Swaps in a helical minibinder against a DUF4251 domain

The binder covered a sheet of strands and its flanking loops on a DUF4251 domain-containing protein from Bacteroidota. This surface mixed exposed methionines and tyrosines with small polar side chains, bordered by lysines and arginines. All structures and outcomes here are model predictions, and experiments might show different effects on binding.

Target sequence: MITAISLRRLLLPVLLISSFTNLEAQSDTAVVRQQVEARKYTFIAQNAMPMRGRTVQLTSLYDLKITGDSVISALPYYGRAYSAPVNPSENGLNFTSVSFDYQVKYRKKRWEVSIKPKDVQRVSEMNLIIYSNGRASLQVTSNDRQPISFNGVLSSK

Starting binder sequence: QERMQKLMQKFRDGFNNEMRHFMEIVAAVAQSGGDPELNELFLEDQAKMMMRMFRHMKKQEMRQEMERMMQEQ

Backbone model:
């Protein structure tokens, strides 16, 4: 009786925390490959992990879209800036880039994607890892503020 | 010196924050089920990415501090 009650109390808090921090995607590897190789896909962010502060669960639609010749980012930013932005309207990770370097490498059941916008002030590199099941992780680095990462999924279409 | 201890504390605080994020991801993966091989690969990648981001942030912070010191002299 006491042992069973104690185990239930320990499991309940862990389950609740886990429910908020990750949602596993179920996608066919062939579909994921086609999207990535065509440079036509959407990363949907589910949580943000700033370098300072707790993990933020994202309850609104925040995404990064690759449309072949454009990178369209609608992502939040949490963290510290090292310097004030040149353009005050660029405080988040909201932008459209039409000039960027794009490199993709497939290794160990996932795609490693490097995106380096040339026409965006506050983003120097985006590193995106896309797993064969559609899970994805995004790293954003800047020269003028702390990096931030996101976990999420590739949209099914 | 006082300055060295403050730098070490900032480093420790930043590292502990990244460790908290990582432990939350470990817990989420443990509850998710799914392919154990993909889960293990995902956790390995998370650790590597967090270390890379942490090093990048510390390099930028040190550069900013050196620039501040040079302007004060």
């Amino acid at each position: 009786m006491i042992t069973a009650i104690s185990l239930r109390r320990l499991l309940l808090p862990v389950l609740l925390i886990s429910s908020f921090t990750n949602l596993e995607a179920q996608s066919d590897t062939a579909v994921v490959r086609q999207q990535v190789e065509a440079r036509k896909y959407t990363f949907i962010a589910q949580n943000a992990m700033p370098m300072r502060g707790r993990t933020v669960q994202l309850t609104s639609l925040y995404d990064l879209k690759i449309t072949g010749d454009s990178v369209i980012s609608a992502l939040p930013y949490y963290g510290r800036a090292y310097s004030a932005p040149v353009n005050p309207s660029e405080n988040g990770l909201n932008f459209t880039s039409v000039s960027f370097d794009y490199q993709v490498k497939y290794r160990k059941k996932r795609w490693e994607v490097s995106i380096k916008p040339k026409d965006v002030q506050r983003v120097s590199e985006m590193n995106l890892i896309i797993y064969s099941n559609g899970r994805a992780s995004l790293q954003v680095t800047s020269n003028d503020r702390q990096p931030i990462s996101f976990n999420g999924v590739l949209s099914s279409k | 010196q006082e300055r060295m201890q403050k730098l070490m504390q900032k480093f420790r605080d930043g590292f502990n924050n990244e460790m908290r994020h990582f432990m939350e991801i470990v817990a989420a993966v443990a509850q998710s089920g799914g392919d154990p091989e993909l889960n293990e690969l995902f956790l390995e990648d998370q650790a590597k990415m967090m270390m890379r981001m942490f090093r990048h942030m510390k390099k930028q912070e040190m550069r900013q501090e050196m620039e501040r010191m040079m302007q004060e002299q």

The 73-residue binder met this surface with two helices. On the first, Asn17 and His21 hydrogen-bonded to the backbone of the target loop beginning at Pro50. On the second, Leu41, Phe42 and Asp45 gathered around target Tyr131, while Met53 and Met57 lay against target Met51 and Pro147. Each design was made from, and compared with, the best so far, called the reference. Initially that was the starting binder.

1. The first design had aspartate in place of Glu18, phenylalanine in place of Leu41, valine in place of Phe42 and histidine in place of Met57. It ranked far worse. Position 41 lost its packing against target Tyr131, the short valine no longer reached target Arg135, and the histidine gave up target Pro147. Asp18 only grazed target Met51. Thinner packing in several places probably contributed, though no swap could be singled out.

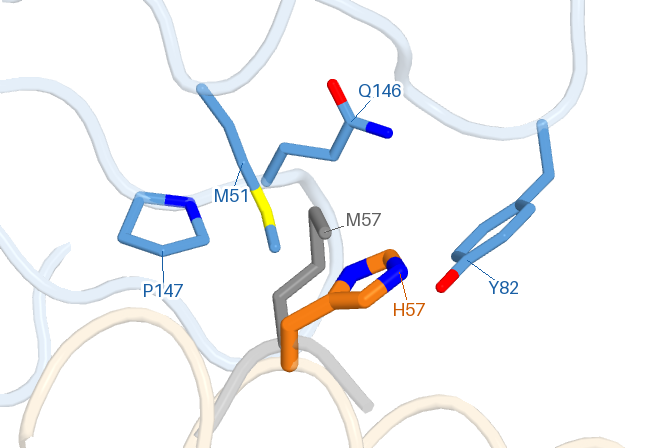
Histidine in place of binder Met57 near target Met51, Gln146 and Pro147, with the old side chain gray, the new one orange and target residues blue. In every panel, a dashed line is a polar contact in that particular model; a bond that most other predictions lack is treated as absent in the text.

2. With histidine in place of Glu18, glutamate in place of Asp35, leucine in place of Phe42 and leucine in place of Arg52, predicted binding weakened sharply. His18 still touched target Met51, and Leu42 still met target Tyr131 and Arg135. Nearby, binder Glu37 and Leu38 lost their hold on target Lys109. These modest changes did not fully explain so large a drop.

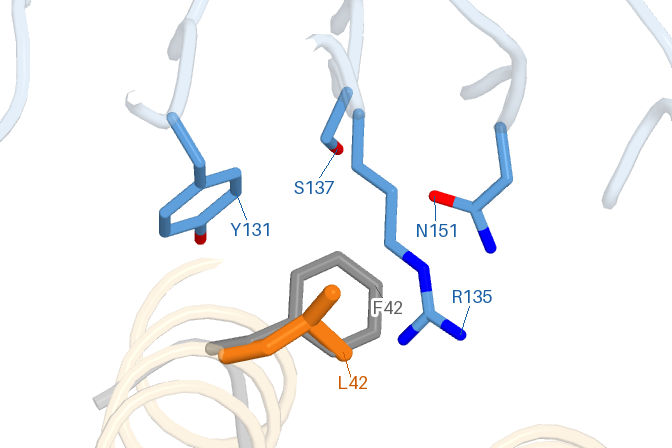
Leucine in place of binder Phe42, beside target Tyr131 and Arg135.

3. Aspartate in place of Glu24, leucine in place of Ala27, leucine in place of Phe42 and leucine in place of Asp45 gave a design that ranked far worse. It could not be placed reliably on the target. In the reference, Asp45 formed a salt bridge with target Arg110 and a hydrogen bond with target Tyr131. Leucine can make neither, so that swap was a plausible suspect.

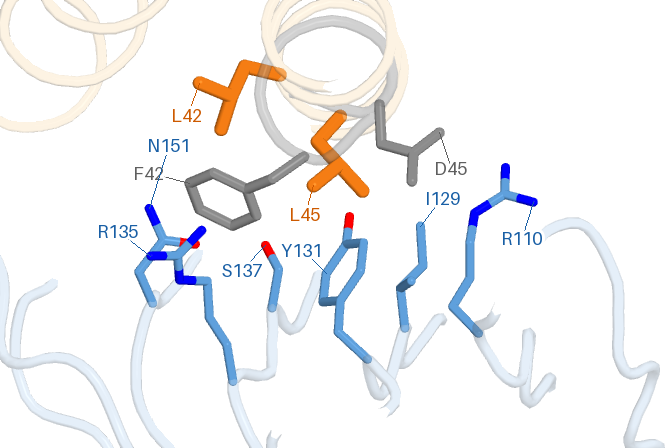
Leucines in place of binder Asp45 and Phe42, overlaid on the reference pose near target Arg110, Tyr131 and Arg135.

4. This design carried tryptophan in place of Glu18, arginine in place of Ser32, leucine in place of Phe54 and threonine in place of Gln60, and ranked about level with the reference. Positions 18 and 54 largely let go of target Met51, while Thr60 stayed against target Tyr82. Arg32 lay beside target Arg135 despite their shared charge, and binder Asn39 and Phe42 lost contact with that arginine. The lost interactions were apparently dispensable or compensated.

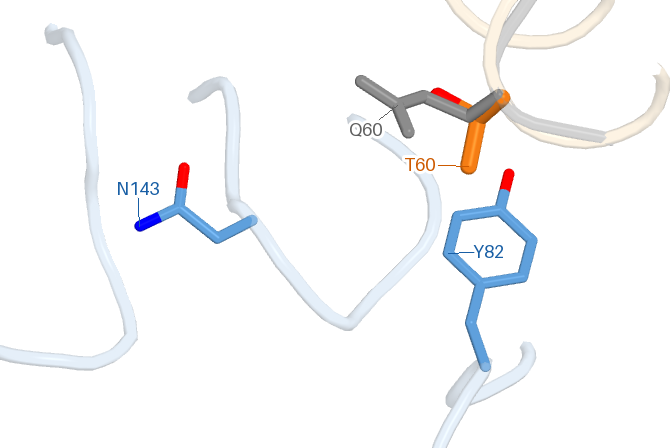
Threonine in place of binder Gln60, with target Tyr82 and Asn143.

5. Leucine in place of Asp35, methionine in place of Asn39 and arginine in place of Glu61 were predicted to weaken binding greatly. Met39 lacked the hydrogen bond to target Arg135, although design 4 had tolerated that loss. Arg61 brought positive charge close to target Arg52. The whole binder also shifted, and its Asn17 lost its bonds to the target backbone, which may have mattered more.

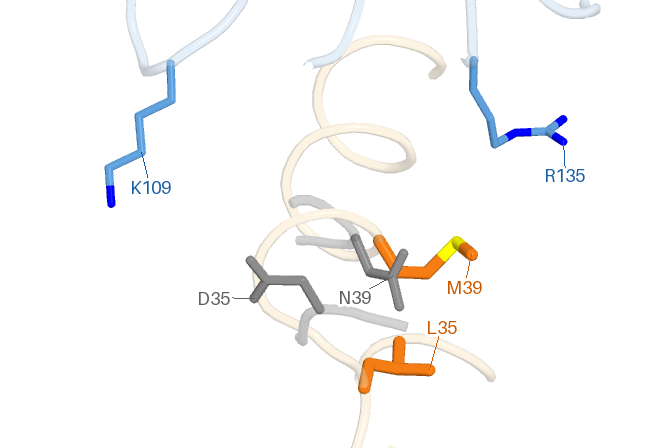
Methionine in place of binder Asn39 and leucine in place of Asp35, near target Lys109 and Arg135.

6. Next came asparagine in place of His21, valine in place of Ala28, proline in place of Gln31 and histidine in place of Asn39, and the design ranked much worse. His21 had rested on target Met49, Arg54 and Thr55, hydrogen-bonding to Thr55 and the Pro50 backbone. The smaller asparagine made no lasting contact, the binder moved, and its Asn17 again lost its backbone bonds. Pro31 touched target Arg135 but may also have distorted the first helix.

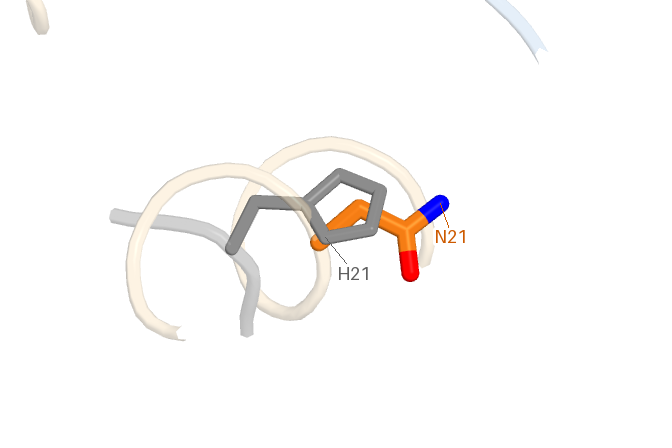
Asparagine in place of binder His21, with the earlier binder overlaid on the new pose.

7. A design with isoleucine in place of Asp45, threonine in place of Arg52 and asparagine in place of Gln64 ranked far worse. No dependable arrangement of the complex emerged. Binder Arg52 had only brushed target Gln139, and Gln64 had leaned on target Tyr82. The likelier cost was at position 45, where a branched hydrocarbon could not pair with target Arg110.

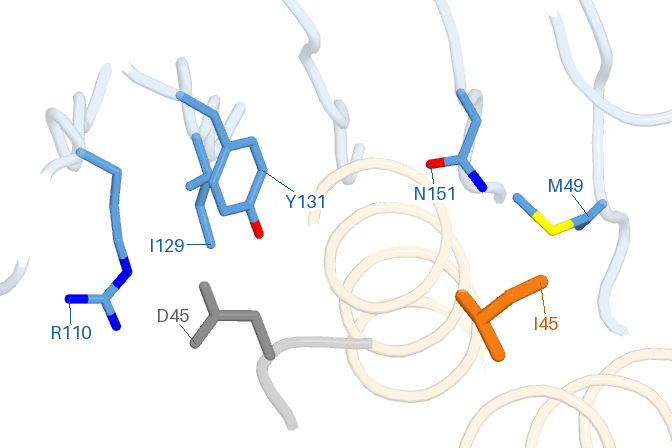
Isoleucine in place of binder Asp45, overlaid on the reference pose near target Arg110, Ile129 and Tyr131.

8. Leucine in place of Glu24, valine in place of Ala28 and asparagine in place of Asp45 greatly weakened predicted binding, and the binder's position was uncertain. Asparagine keeps roughly the shape of aspartate without its charge, suggesting that the salt bridge to target Arg110 mattered. However, the swap at position 24 also removed a carboxylate, one that had engaged target Arg54 and Thr55.

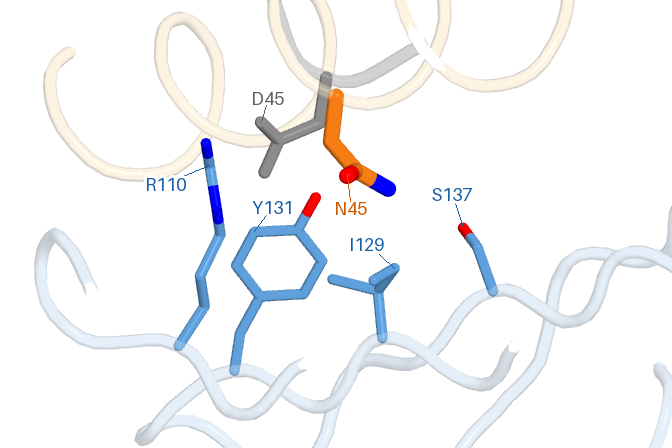
Asparagine in place of binder Asp45, among target Arg110, Ile129 and Tyr131.

9. With alanine in place of Gly34, glutamate in place of Asp35 and alanine in place of Leu41, the design ranked far worse. Leu41 had nestled among target Lys108, Arg110 and Tyr131, where the long carbon stems of the basic residues and the aromatic ring offered nonpolar surface. Alanine scarcely reached the tyrosine. That lost packing was a reasonable explanation, though the swaps in the binder's connecting loop could have contributed.

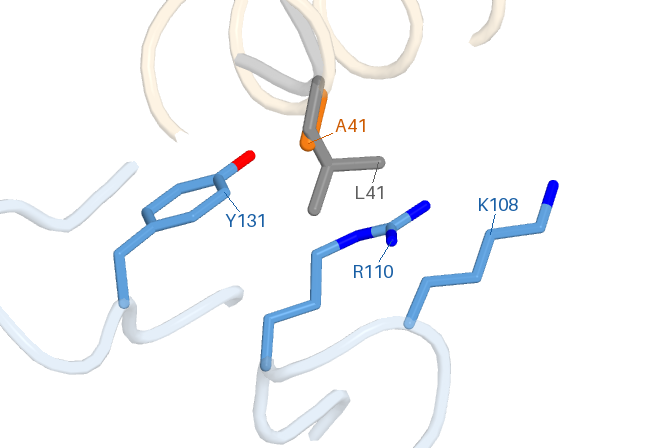
Alanine in place of binder Leu41, facing target Lys108, Arg110 and Tyr131.

10. Aspartate in place of Glu37, phenylalanine in place of Asn39, serine in place of Leu41 and glutamine in place of Asp45 together ranked far worse. The complex was too uncertain for new contacts to be read. The old side chains had supplied salt bridges to target Lys109 and Arg110, a hydrogen bond to Arg135 and packing against Tyr131, so much of the fit to this basic patch was probably removed at once.

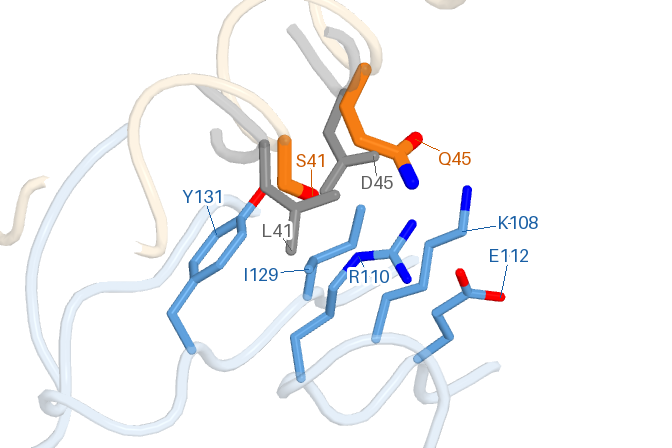
Glutamine in place of binder Asp45 and serine in place of Leu41, overlaid on the reference pose near target Lys108, Arg110 and Tyr131.

11. The swaps here were methionine in place of Phe42, alanine in place of Phe54 and glutamine in place of Met57, and the design ranked worse. Met42 preserved packing against target Tyr131 and Arg135, but Ala54 hardly met target Met51, and Gln57 lost target Gln146 and Pro147. New polar contacts, including a salt bridge from binder Glu61 to target Arg80, apparently did not repay the loss of nonpolar surface.

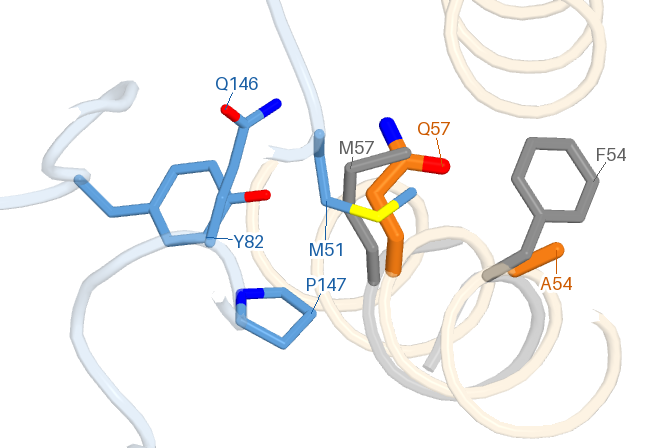
Glutamine in place of binder Met57 and alanine in place of Phe54, near target Met51, Gln146 and Pro147.

12. Aspartate in place of Glu24, lysine in place of Asp35, glutamate in place of Asp45 and asparagine in place of Gln46 were predicted to weaken binding severely. The binder found no well-defined placement. Glutamate kept the charge at position 45 but added length, while the shorter Asn46 may have missed target Ser137 and Asn151, the hydrogen-bond partners of Gln46. Reach therefore seemed to matter along with charge.

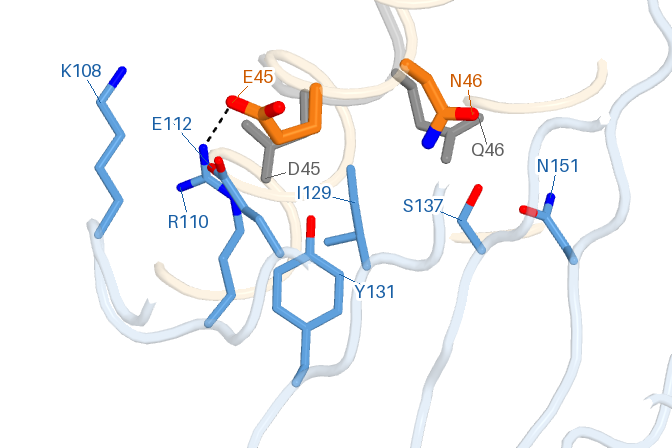
Glutamate in place of binder Asp45 and asparagine in place of Gln46, with target Arg110, Tyr131, Ser137 and Asn151.

13. Carrying methionine in place of Glu24, glutamate in place of Gln31, arginine in place of Asp35 and methionine in place of Gln60, this design ranked far worse. Met24 touched target Thr55 but lost the hydrogen bond to it and the salt bridge to target Arg54. Met60 lay against target Tyr82 and Asn143. Binder Glu37 and Leu38 parted from target Lys109, while Glu44 gained a salt bridge to target Lys108. This mixed exchange pointed to no clear cause.

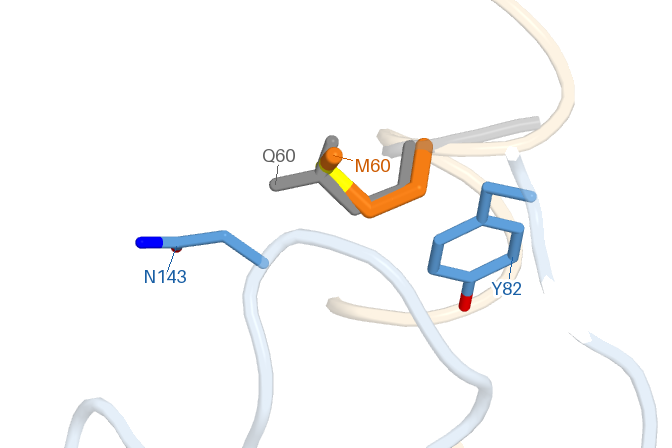
Methionine in place of binder Gln60, beside target Tyr82 and Asn143.

14. Glutamine in place of His56, phenylalanine in place of Met57 and glutamate in place of Arg68 were predicted to strengthen binding. Gln56 packed against target Pro147, whereas the histidine had only skimmed Thr141 and Ser142. Phe57 kept contact with target Met51 and Gln146, and an aromatic ring is often a good partner for methionine. Glu68 just reached target Arg80, and binder Arg52 gained a hydrogen bond to target Gln139. The gain could not be assigned to one swap, and all three passed into the new reference.

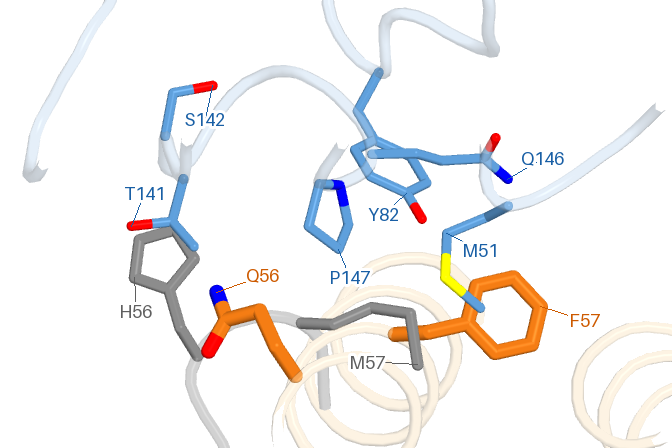
Phenylalanine in place of binder Met57 and glutamine in place of His56, near target Met51, Gln146 and Pro147.

15. With isoleucine in place of Leu38, histidine in place of Phe42, arginine in place of Leu43 and tryptophan in place of Phe57, the design ranked far worse than the new reference. Ile38 traded target Lys109 for Tyr131. His42 hydrogen-bonded to target Ser137 but stopped packing against Arg135 and Asn151. Trp57 reached target Pro147 as binder Gln56 lost it, and Arg43 made no steady contact. A poorer fit at position 42 or crowding at 57 might have been responsible.

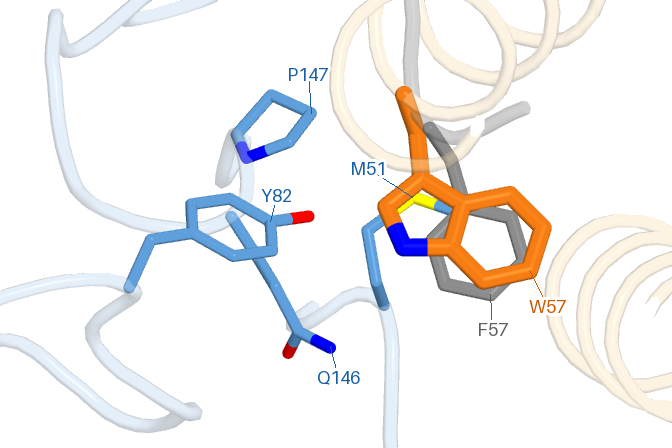
Tryptophan in place of binder Phe57, with target Met51, Gln146 and Pro147.

16. Alanine in place of Lys10, lysine in place of Arg20 and valine in place of Gly33 left the ranking essentially unchanged. Lys10 had sat near target Arg80 and Arg20 against target Arg54, and none of the new side chains made lasting contact. Relieving those like-charge pairings brought no evident benefit, and the swaps were not kept.

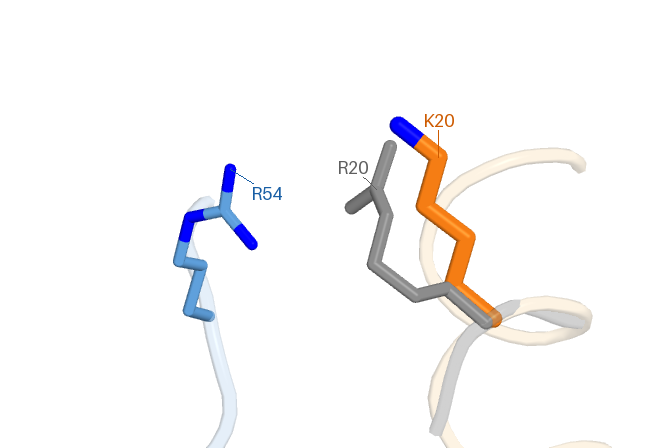
Lysine in place of binder Arg20, near target Arg54.

17. Tyrosine in place of His21, methionine in place of Gln56 and tryptophan in place of Arg63 produced a design that ranked much worse. Tyr21 still lay against target Met49 and Thr55 but made none of the histidine's hydrogen bonds, and Met56 lost target Pro147. The binder shifted, and its Asn17 lost backbone bonds to target Pro50 and Met51. As in design 6, His21 appeared to help hold the first helix in register.

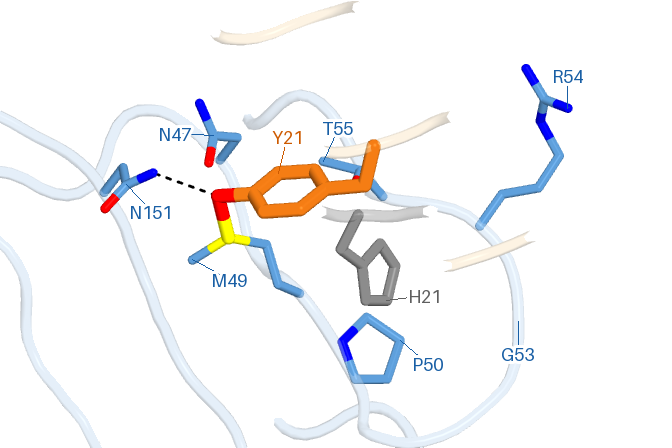
Tyrosine in place of binder His21, among target Met49, Pro50, Arg54 and Thr55.

18. A design with leucine in place of Glu18, aspartate in place of Glu24, glycine in place of Ala47 and isoleucine in place of Met49 ranked better and became the reference. Leu18 offered target Met51 a nonpolar partner, plausibly a better match than glutamate. Asp24 kept the hydrogen bond to target Thr55, Ile49 stayed against target Gln139, and Gly47 made no steady contact. Binder Met50 took over from Ile25 in touching target Met49. Which swap helped remained unresolved.

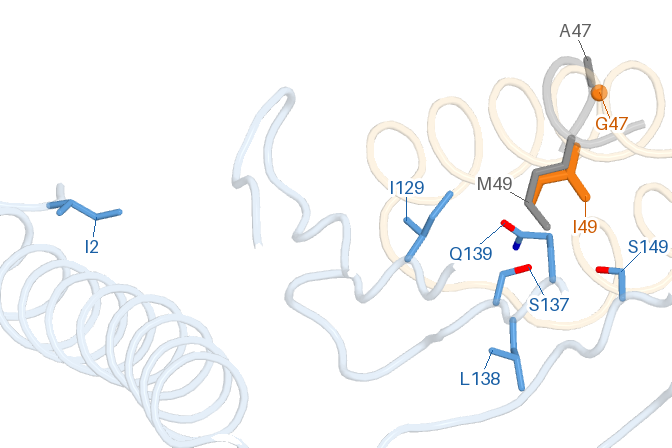
Isoleucine in place of binder Met49 and glycine in place of Ala47, with target Ile129, Ser137 and Gln139.

Design 18, which also carried the swaps of design 14, was the best overall. It ranked far better than the start, and its interface was predicted with confidence.

Final binder sequence: QERMQKLMQKFRDGFNNLMRHFMDIVAAVAQSGGDPELNELFLEDQGKIMMRMFRQFKKQEMRQEMEEMMQEQ

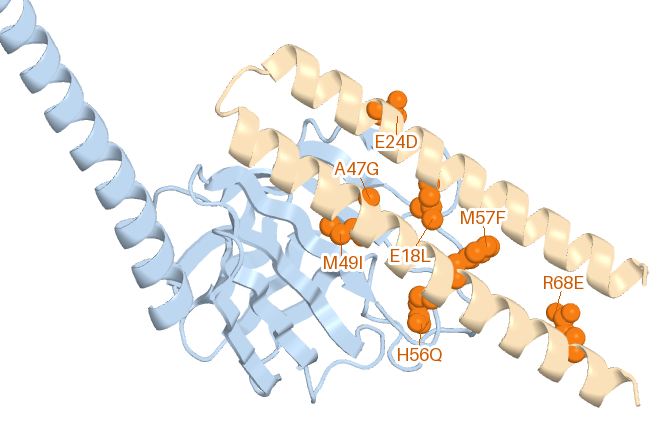
The final complex, with the target pale blue, the binder pale orange and side chains that differ from the start as orange spheres.

Because swaps always came in groups, the preferences at each position are inferences. The predictions most consistently favored aspartate at binder position 45, a short acid able to engage both target Arg110 and Tyr131. Every design with a nonpolar, neutral polar or longer acidic replacement lacked a reliable placement. Beside it they favored leucine at 41 and phenylalanine at 42 to cover target Tyr131, with binder Asn39 and Gln46 retained as hydrogen-bonding neighbors. On the first helix they favored His21 and Asn17, whose polar groups met the target's loop backbone. Around target Met51 and Pro147 they favored mostly nonpolar packing, supplied by binder Leu18, Met53 and Phe57 together with Gln56. They argued against replacing binder His21, Leu41, Phe42 or Asp45, even conservatively, and against polar or very bulky side chains at position 57. Designs that altered binder Asp35 also always ranked far worse, although its slight contact with the target did not explain why.